Nanobody substitutions against a SirA-like protein

The target was a SirA-like protein from Bacillota, possibly a single domain of it: MPNILDARGRSCPEPVIITENAIKSNPNSSLKVLVDSYAAVENITRFVTKKGYNVNIEENNHEFTLNIKK

The starting binder was this nanobody, numbered sequentially rather than by an antibody scheme: QVQLVESGGGLVQAGGSLKVSCAASGRTSFFLLMAWFRQAPGKEREFVSGIDIFGDTNYADSVKGRFTISRDNTKNTVSLQMDSLKPEDTAVYYCAASSNYGANINWGSVNYYWGQGTQVTVSS

Predicted structure:
Amino acid sequence: MPNILDARGRSCPEPVIITENAIKSNPNSSLKVLVDSYAAVENITRFVTKKGYNVNIEENNHEFTLNIKK
Amino acid sequence: QVQLVESGGGLVQAGGSLKVSCAASGRTSFFLLMAWFRQAPGKEREFVSGIDIFGDTNYADSVKGRFTISRDNTKNTVSLQMDSLKPEDTAVYYCAASSNYGANINWGSVNYYWGQGTQVTVSS
Repeated sequence: MPNILDARGRSCPEPVIITENAIKSNPNSSLKVLVDSYAAVENITRFVTKKGYNVNIEENNHEFTLNIKK
Repeated sequence: QVQLVESGGGLVQAGGSLKVSCAASGRTSFFLLMAWFRQAPGKEREFVSGIDIFGDTNYADSVKGRFTISRDNTKNTVSLQMDSLKPEDTAVYYCAASSNYGANINWGSVNYYWGQGTQVTVSS
């Protein structure tokens, strides 16, 4: 089961920090991160792909789910 | 439920220019990668150009310096400006898009959503 992190309503840099901490805790697990801004999508995607992770994105009504896995 | 619709194809003389555009519609239509492919009669579909969410671009060698890809993330659209067109550029041009992003993009092996295509014909 992937861990699910809700970062909606949080401002920069908090969504990236939450994501980084989850990855450090379990680097081989899948992670879902909920965000509600394009900036968070871009920043998290940039961060995790530099670490070798792959991202799948789902969008619904300006809310985004980033599915992150190695 | 995702639909990609190309526009802007047509007939143009060699040396001319043409711009094709693609818009996405439907539920969950945000994409991390967008690309153009083309298929000439009797040939396999080939990669033309791709652009990621950060604006980083890639081009097939045959179109470098002549074609320019661009995207508008707020409208979820991608365009291909095609200059100095040659008869060998004649093909159906397909918009392609993916919600997946990886560290090393192989544009030819991404699992894309596909548009229906728009015909570009370059006469000599």

All structures, and every verdict on whether binding rose or fell, came from computation rather than measurement.

The first design changed the binder's phenylalanine 54, in CDR2, to tryptophan, which lowered predicted binding. Both rings lay against the target's helical residues Glu42, Thr45 and Arg46, while in CDR1 the binder's Phe30 and Leu32 traded some contacts for others. The larger ring may have nudged the binder out of place, though the contacts offered no clear cause.

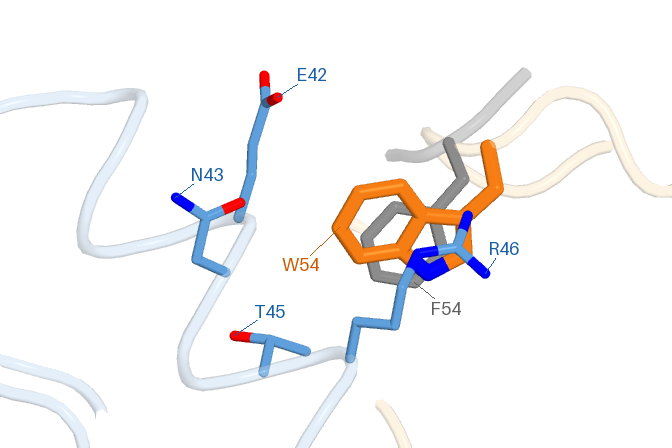
Phenylalanine 54 to tryptophan beside the target's Glu42, Thr45 and Arg46, with the old side chain gray, the new one orange and target residues blue. Only one of the repeated predictions is pictured each time, with dashes for its possible hydrogen bonds; the text follows the consensus of the predictions, so the two can differ.

Changing isoleucine 53, also in CDR2, to asparagine was expected to leave the binder far less able to bind. Isoleucine had touched the target's Val41, whereas asparagine hydrogen-bonded to Glu42. A polar bond that must compete with water was probably a poor trade for a hydrophobic contact.

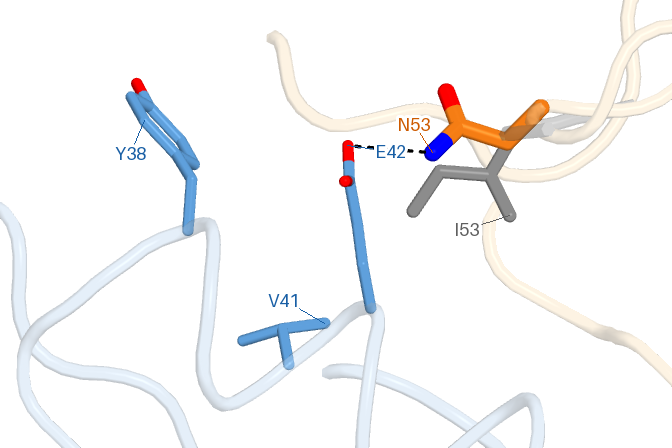
Isoleucine 53 to asparagine, with the target's Tyr38, Val41 and Glu42.

The next design paired serine 99 to isoleucine with tyrosine 101 to proline, both in CDR3, and the predicted effect was strongly unfavorable. The binder's Ser99 and Tyr101 had made backbone hydrogen bonds to the target's strand residues Ile57 and Val55, respectively. The variant could not be placed reliably. Proline lacks an amide hydrogen and may have disrupted that pairing, but the isoleucine could also have contributed.

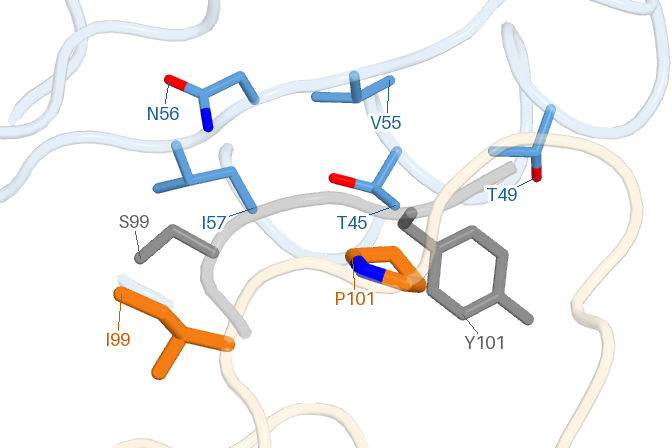
Serine 99 to isoleucine and tyrosine 101 to proline, with the target's Thr45, Thr49, Val55 and Ile57.

With tyrosine 101 changed to tryptophan, the binder was predicted to bind much less readily. Tyrosine had rested against the target's Thr45 and Thr49. Tryptophan kept Thr49 and the backbone bond to Val55 but lost Thr45, suggesting that the shape of the ring mattered beyond its being aromatic.

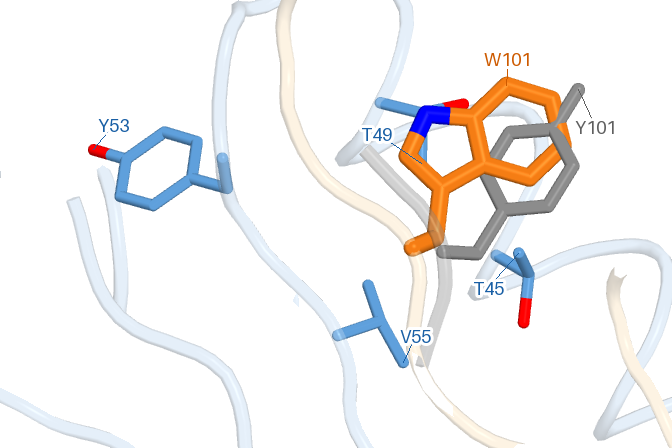
Tyrosine 101 to tryptophan, with the target's Thr45, Thr49, Tyr53 and Val55.

In CDR1, leucine 32 to tryptophan sharply lowered modelled binding. Leucine had nestled against the target's Val55 and Ile57, a natural match of aliphatic side chains. No trustworthy arrangement emerged for the variant, perhaps because that patch had too little room for an indole ring.

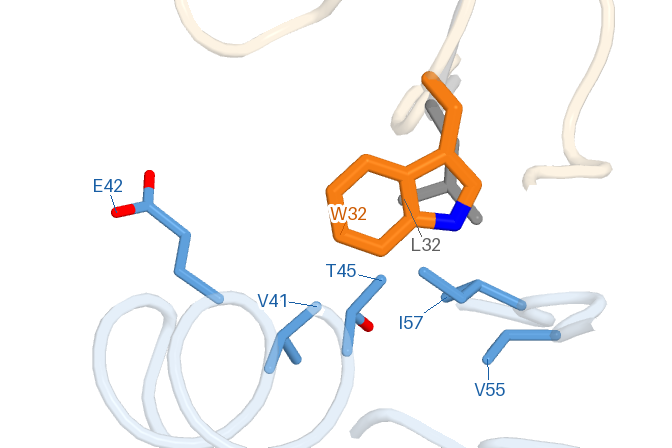
Leucine 32 to tryptophan, with the target's Val41, Thr45, Val55 and Ile57.

The phenylalanine 54 to isoleucine variant was predicted to be less able to bind. Isoleucine retained the contact with the target's Arg46 but gave up Glu42 and Thr45, although the binder's neighboring Ile53 now reached Thr45. A short, branched side chain apparently could not cover the helix as the flat ring had.

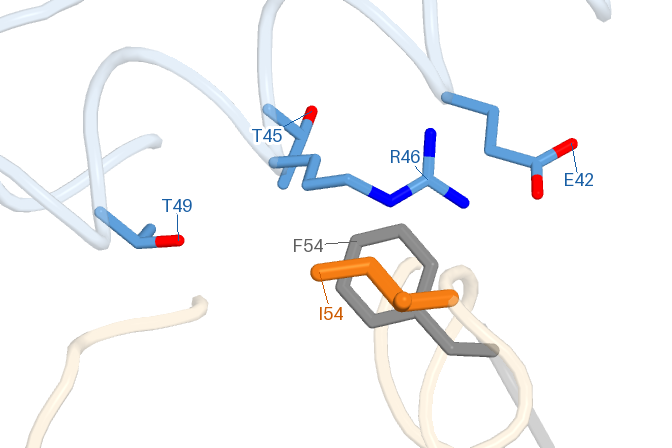
Phenylalanine 54 to isoleucine, with the target's Glu42, Thr45, Arg46 and Thr49.

For isoleucine 53 to leucine, the computed effect on binding was favorable, and this design became the incumbent. The side chain left the target's Val41 to lie against Glu42 and Thr45. Meanwhile, the backbones of the binder's Ser29 and Phe30 gained hydrogen bonds to the target's Glu59. Moving the branch one carbon outward kept the residue hydrophobic and may have seated it better on the helix.

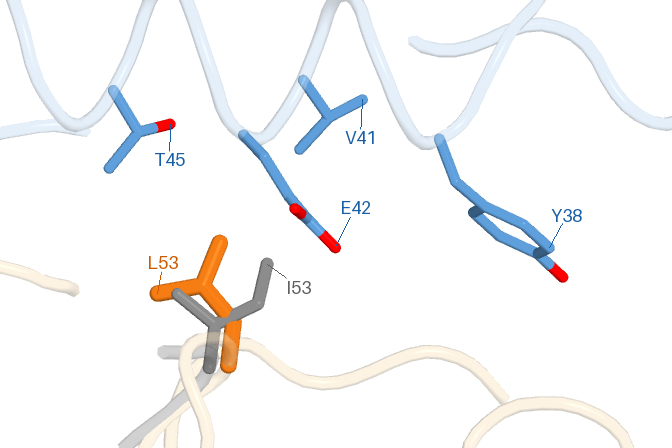
Isoleucine 53 to leucine, with the target's Tyr38, Val41, Glu42 and Thr45.

With Leu53 carried forward and phenylalanine 54 changed to leucine, the binder was expected to bind far less readily. The new residue still met the target's Glu42 and Arg46 but missed Thr45, while the binder's Leu53 added a contact with Val41. Hydrophobicity alone seemed insufficient at position 54, though the drop was larger than the contacts suggested.

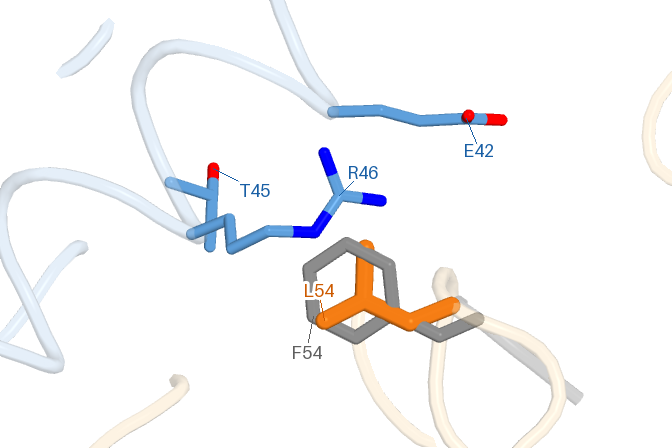
Phenylalanine 54 to leucine, with the target's Glu42, Thr45 and Arg46.

Threonine 28 to asparagine in CDR1, together with leucine 53 to threonine, lowered predicted binding. Where Thr28 had only grazed the target's Glu59, asparagine hydrogen-bonded to that residue's backbone and touched Glu58. The binder's Thr53, however, lost Thr45 on the target and scarcely reached Glu42. That retreat from the helix was the likelier cost, though neither substitution was tested alone.

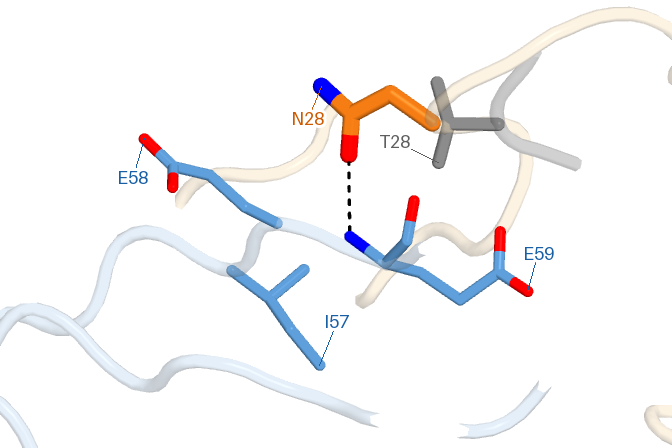
Threonine 28 to asparagine, with the target's Ile57, Glu58 and Glu59.

A variant combining leucine 32 to threonine and tyrosine 101 to lysine was also predicted to bind less well than the incumbent. Threonine kept the target's Ile57 but lost Val55. Lysine preserved the backbone bond to Val55 without the ring's contacts to Thr45 and Thr49, and the CDR1 backbone bonds to the target's Glu59 disappeared. Both substitutions removed nonpolar contact, so either could have been responsible.

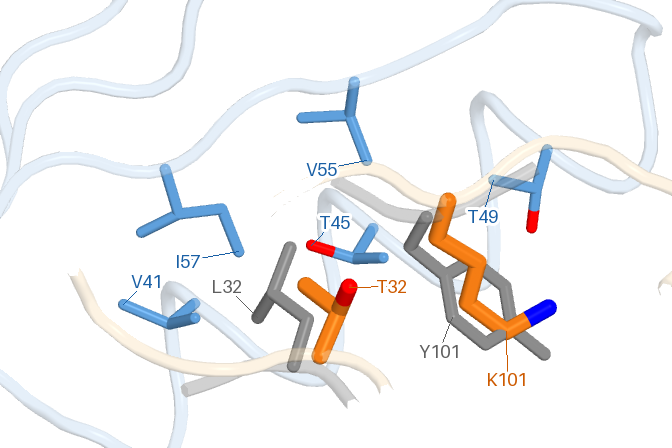
Leucine 32 to threonine and tyrosine 101 to lysine, with the target's Thr45, Thr49, Val55 and Ile57.

Changing asparagine 100 to threonine in CDR3 had an unfavorable effect on computed binding. Both side chains supported a hydrogen bond to the target's Asn56, and the binder's Ser99 gained one to the same residue. These contacts did not account for the loss.

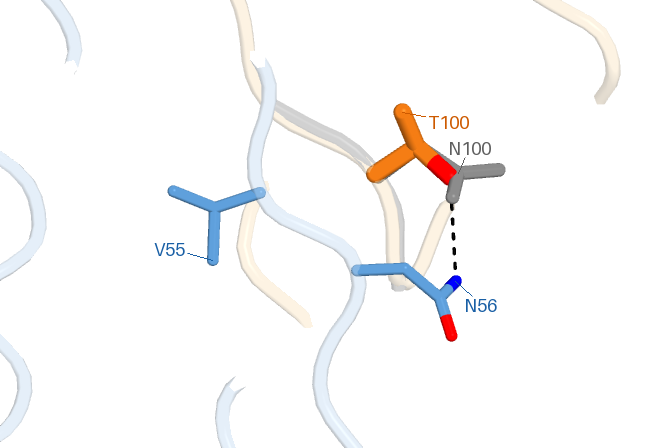
Asparagine 100 to threonine, with the target's Val55 and Asn56.

Given arginine 27 to histidine in CDR1 and alanine 103 to valine in CDR3, the binder was predicted to bind less readily. Arginine had brushed the target's Glu59, and histidine made similarly faint contact with Glu59 and Asn60. Valine reached the target's Thr49 and Gly52, where alanine had only skimmed Thr49, but the binder's Phe30 lost its backbone bond to Glu59. Removing a positive charge near a glutamate may have hurt, though the two effects could not be separated.

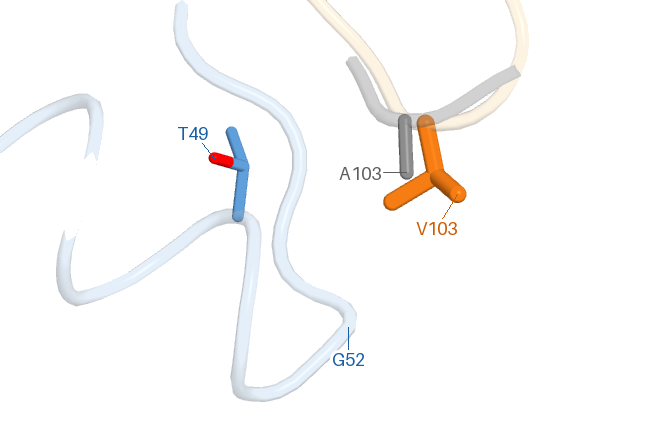
Alanine 103 to valine, with the target's Thr49 and Gly52.

Phenylalanine 54 to isoleucine, this time alongside Leu53, greatly lowered predicted binding. The ring's contacts with the target's Glu42, Thr45 and Arg46 gave way to a complex too uncertain to interpret. The same substitution had cost less beside Ile53, hinting that these adjacent binder positions depended on each other.

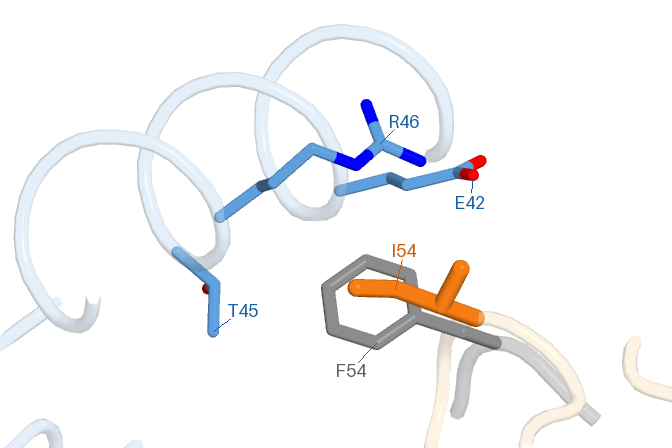
Phenylalanine 54 to isoleucine, with the target's Glu42, Thr45 and Arg46.

The variant with threonine 28 to asparagine and alanine 103 to proline was expected to be better able to bind, and it became the incumbent. Asn28 again turned a glancing contact with the target's Glu59 into hydrogen bonding with its backbone. Proline exchanged alanine's light touch on the target's Thr49 for contact with Gly52 in a loop. The binder's Phe30 lost its backbone bond to Glu59 but rested against that residue again. Better strand pairing or a stiffer CDR3 could explain the gain, so the credit belonged to the pair.

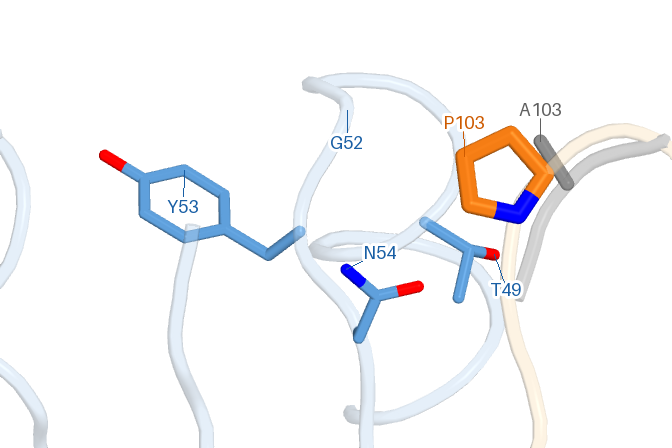
Alanine 103 to proline, with the target's Thr49, Gly52, Tyr53 and Asn54.

On that background, serine 99 to arginine had a favorable predicted effect, making it the new incumbent. Arginine touched the target's Ile57 and paired with its backbone just as serine had, so the contacts left the gain unexplained. A positive charge might have suited the acidic stretch at the target's Glu58 and Glu59, but no salt bridge appeared.

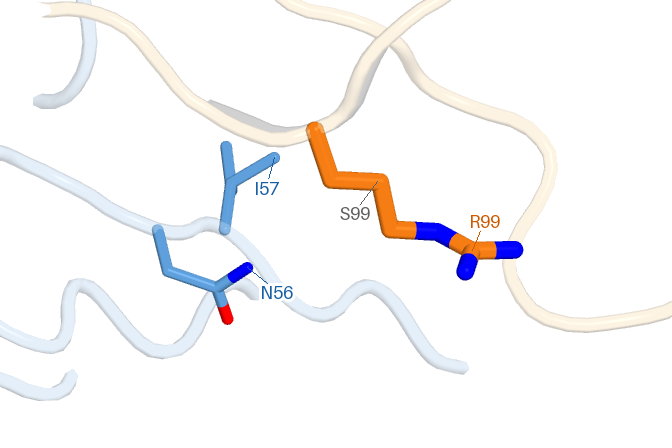
Serine 99 to arginine, with the target's Asn56 and Ile57.

With Arg99 retained and phenylalanine 54 changed to serine, modelled binding fell. Serine reached the target's Glu42 but neither Thr45 nor Arg46. The binder's Leu53 also lost Thr45, and CDR1 gave up contacts with the target's Glu58 and Glu59. The ring may have steadied its surroundings, although serine's penalty was milder than leucine's on an earlier incumbent, so size alone did not explain this position.

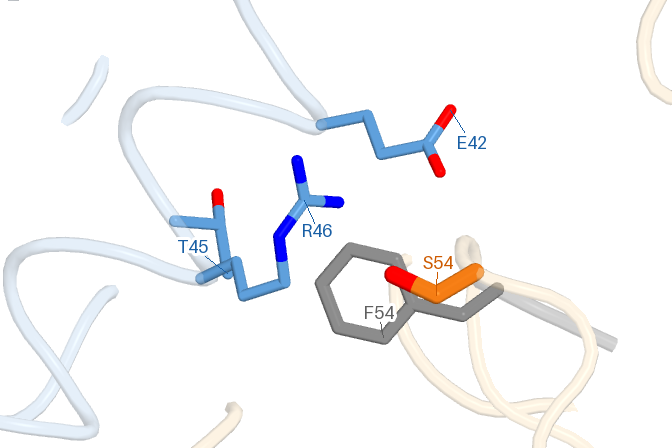
Phenylalanine 54 to serine, with the target's Glu42, Thr45 and Arg46.

Asparagine 100 to arginine sharply lowered predicted binding. The hydrogen bond to the target's Asn56 was replaced by a salt bridge to Glu58, and the binder shifted position. Its Leu32 picked up the target's Glu58, Glu59 and Phe64, while its Asn28 and Ser29 lost their hydrogen bonds to Glu59. The new charge pair apparently could not make up for the displaced CDR1.

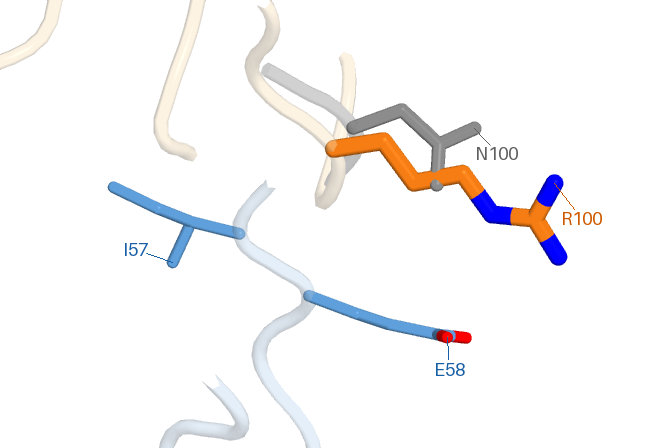
Asparagine 100 to arginine, with the target's Ile57 and Glu58 and the old binder overlaid on the new pose.

The variant carrying asparagine 28 to arginine and tyrosine 101 to asparagine was predicted to be far less able to bind. Arg28 lost the contact with the target's Glu58 and the bond to the Glu59 backbone, only grazing the latter residue. Asn101 kept the backbone bond to the target's Val55 but left Thr45 and Thr49, and the binder's Leu53 lost Thr45 too. With strand and helix contacts both eroded, neither substitution could be singled out.

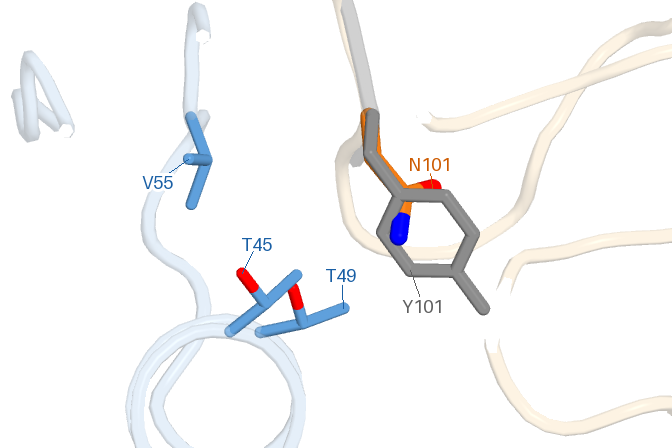
Tyrosine 101 to asparagine, with the target's Thr45, Thr49 and Val55.

The best design overall carried threonine 28 to asparagine, isoleucine 53 to leucine, serine 99 to arginine and alanine 103 to proline. It was predicted to bind far better than the starting nanobody, with a confidently modelled interface: QVQLVESGGGLVQAGGSLKVSCAASGRNSFFLLMAWFRQAPGKEREFVSGIDLFGDTNYADSVKGRFTISRDNTKNTVSLQMDSLKPEDTAVYYCAASRNYGPNINWGSVNYYWGQGTQVTVSS

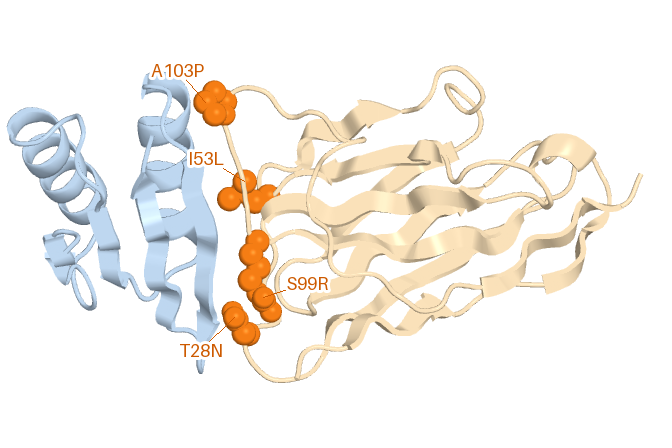
The final complex, with the target pale blue, the binder pale orange and the side chains that differ from the start as orange spheres.

The predictions favored a binder that gripped the target's strand and its neighboring helix together. Along the strand, the binder's Tyr101 and Arg99 paired with the backbones of the target's Val55 and Ile57, the binder's Asn100 bonded to Asn56, and its Asn28 and Ser29 engaged Glu59. Nonpolar contact came from the binder's Leu32 against the target's Val55 and Ile57, and from its Phe30, never substituted, against Tyr38, Ile57, Glu59 and Phe64.

On the helix, the predictions favored leucine at binder position 53 against the target's Glu42 and Thr45, phenylalanine at 54 across Glu42, Thr45 and Arg46, and tyrosine at 101 over Thr45 and Thr49. Arginine was preferred to serine at 99, while asparagine at 28 and proline at 103 were supported only as a pair.

The predictions disfavored tryptophan at binder positions 32, 54 and 101, small polar residues at 53, and every design that replaced Phe54, Asn100 or Tyr101. A new hydrogen bond or salt bridge was not enough when it came at the expense of hydrophobic contact or the binder's alignment along the strand.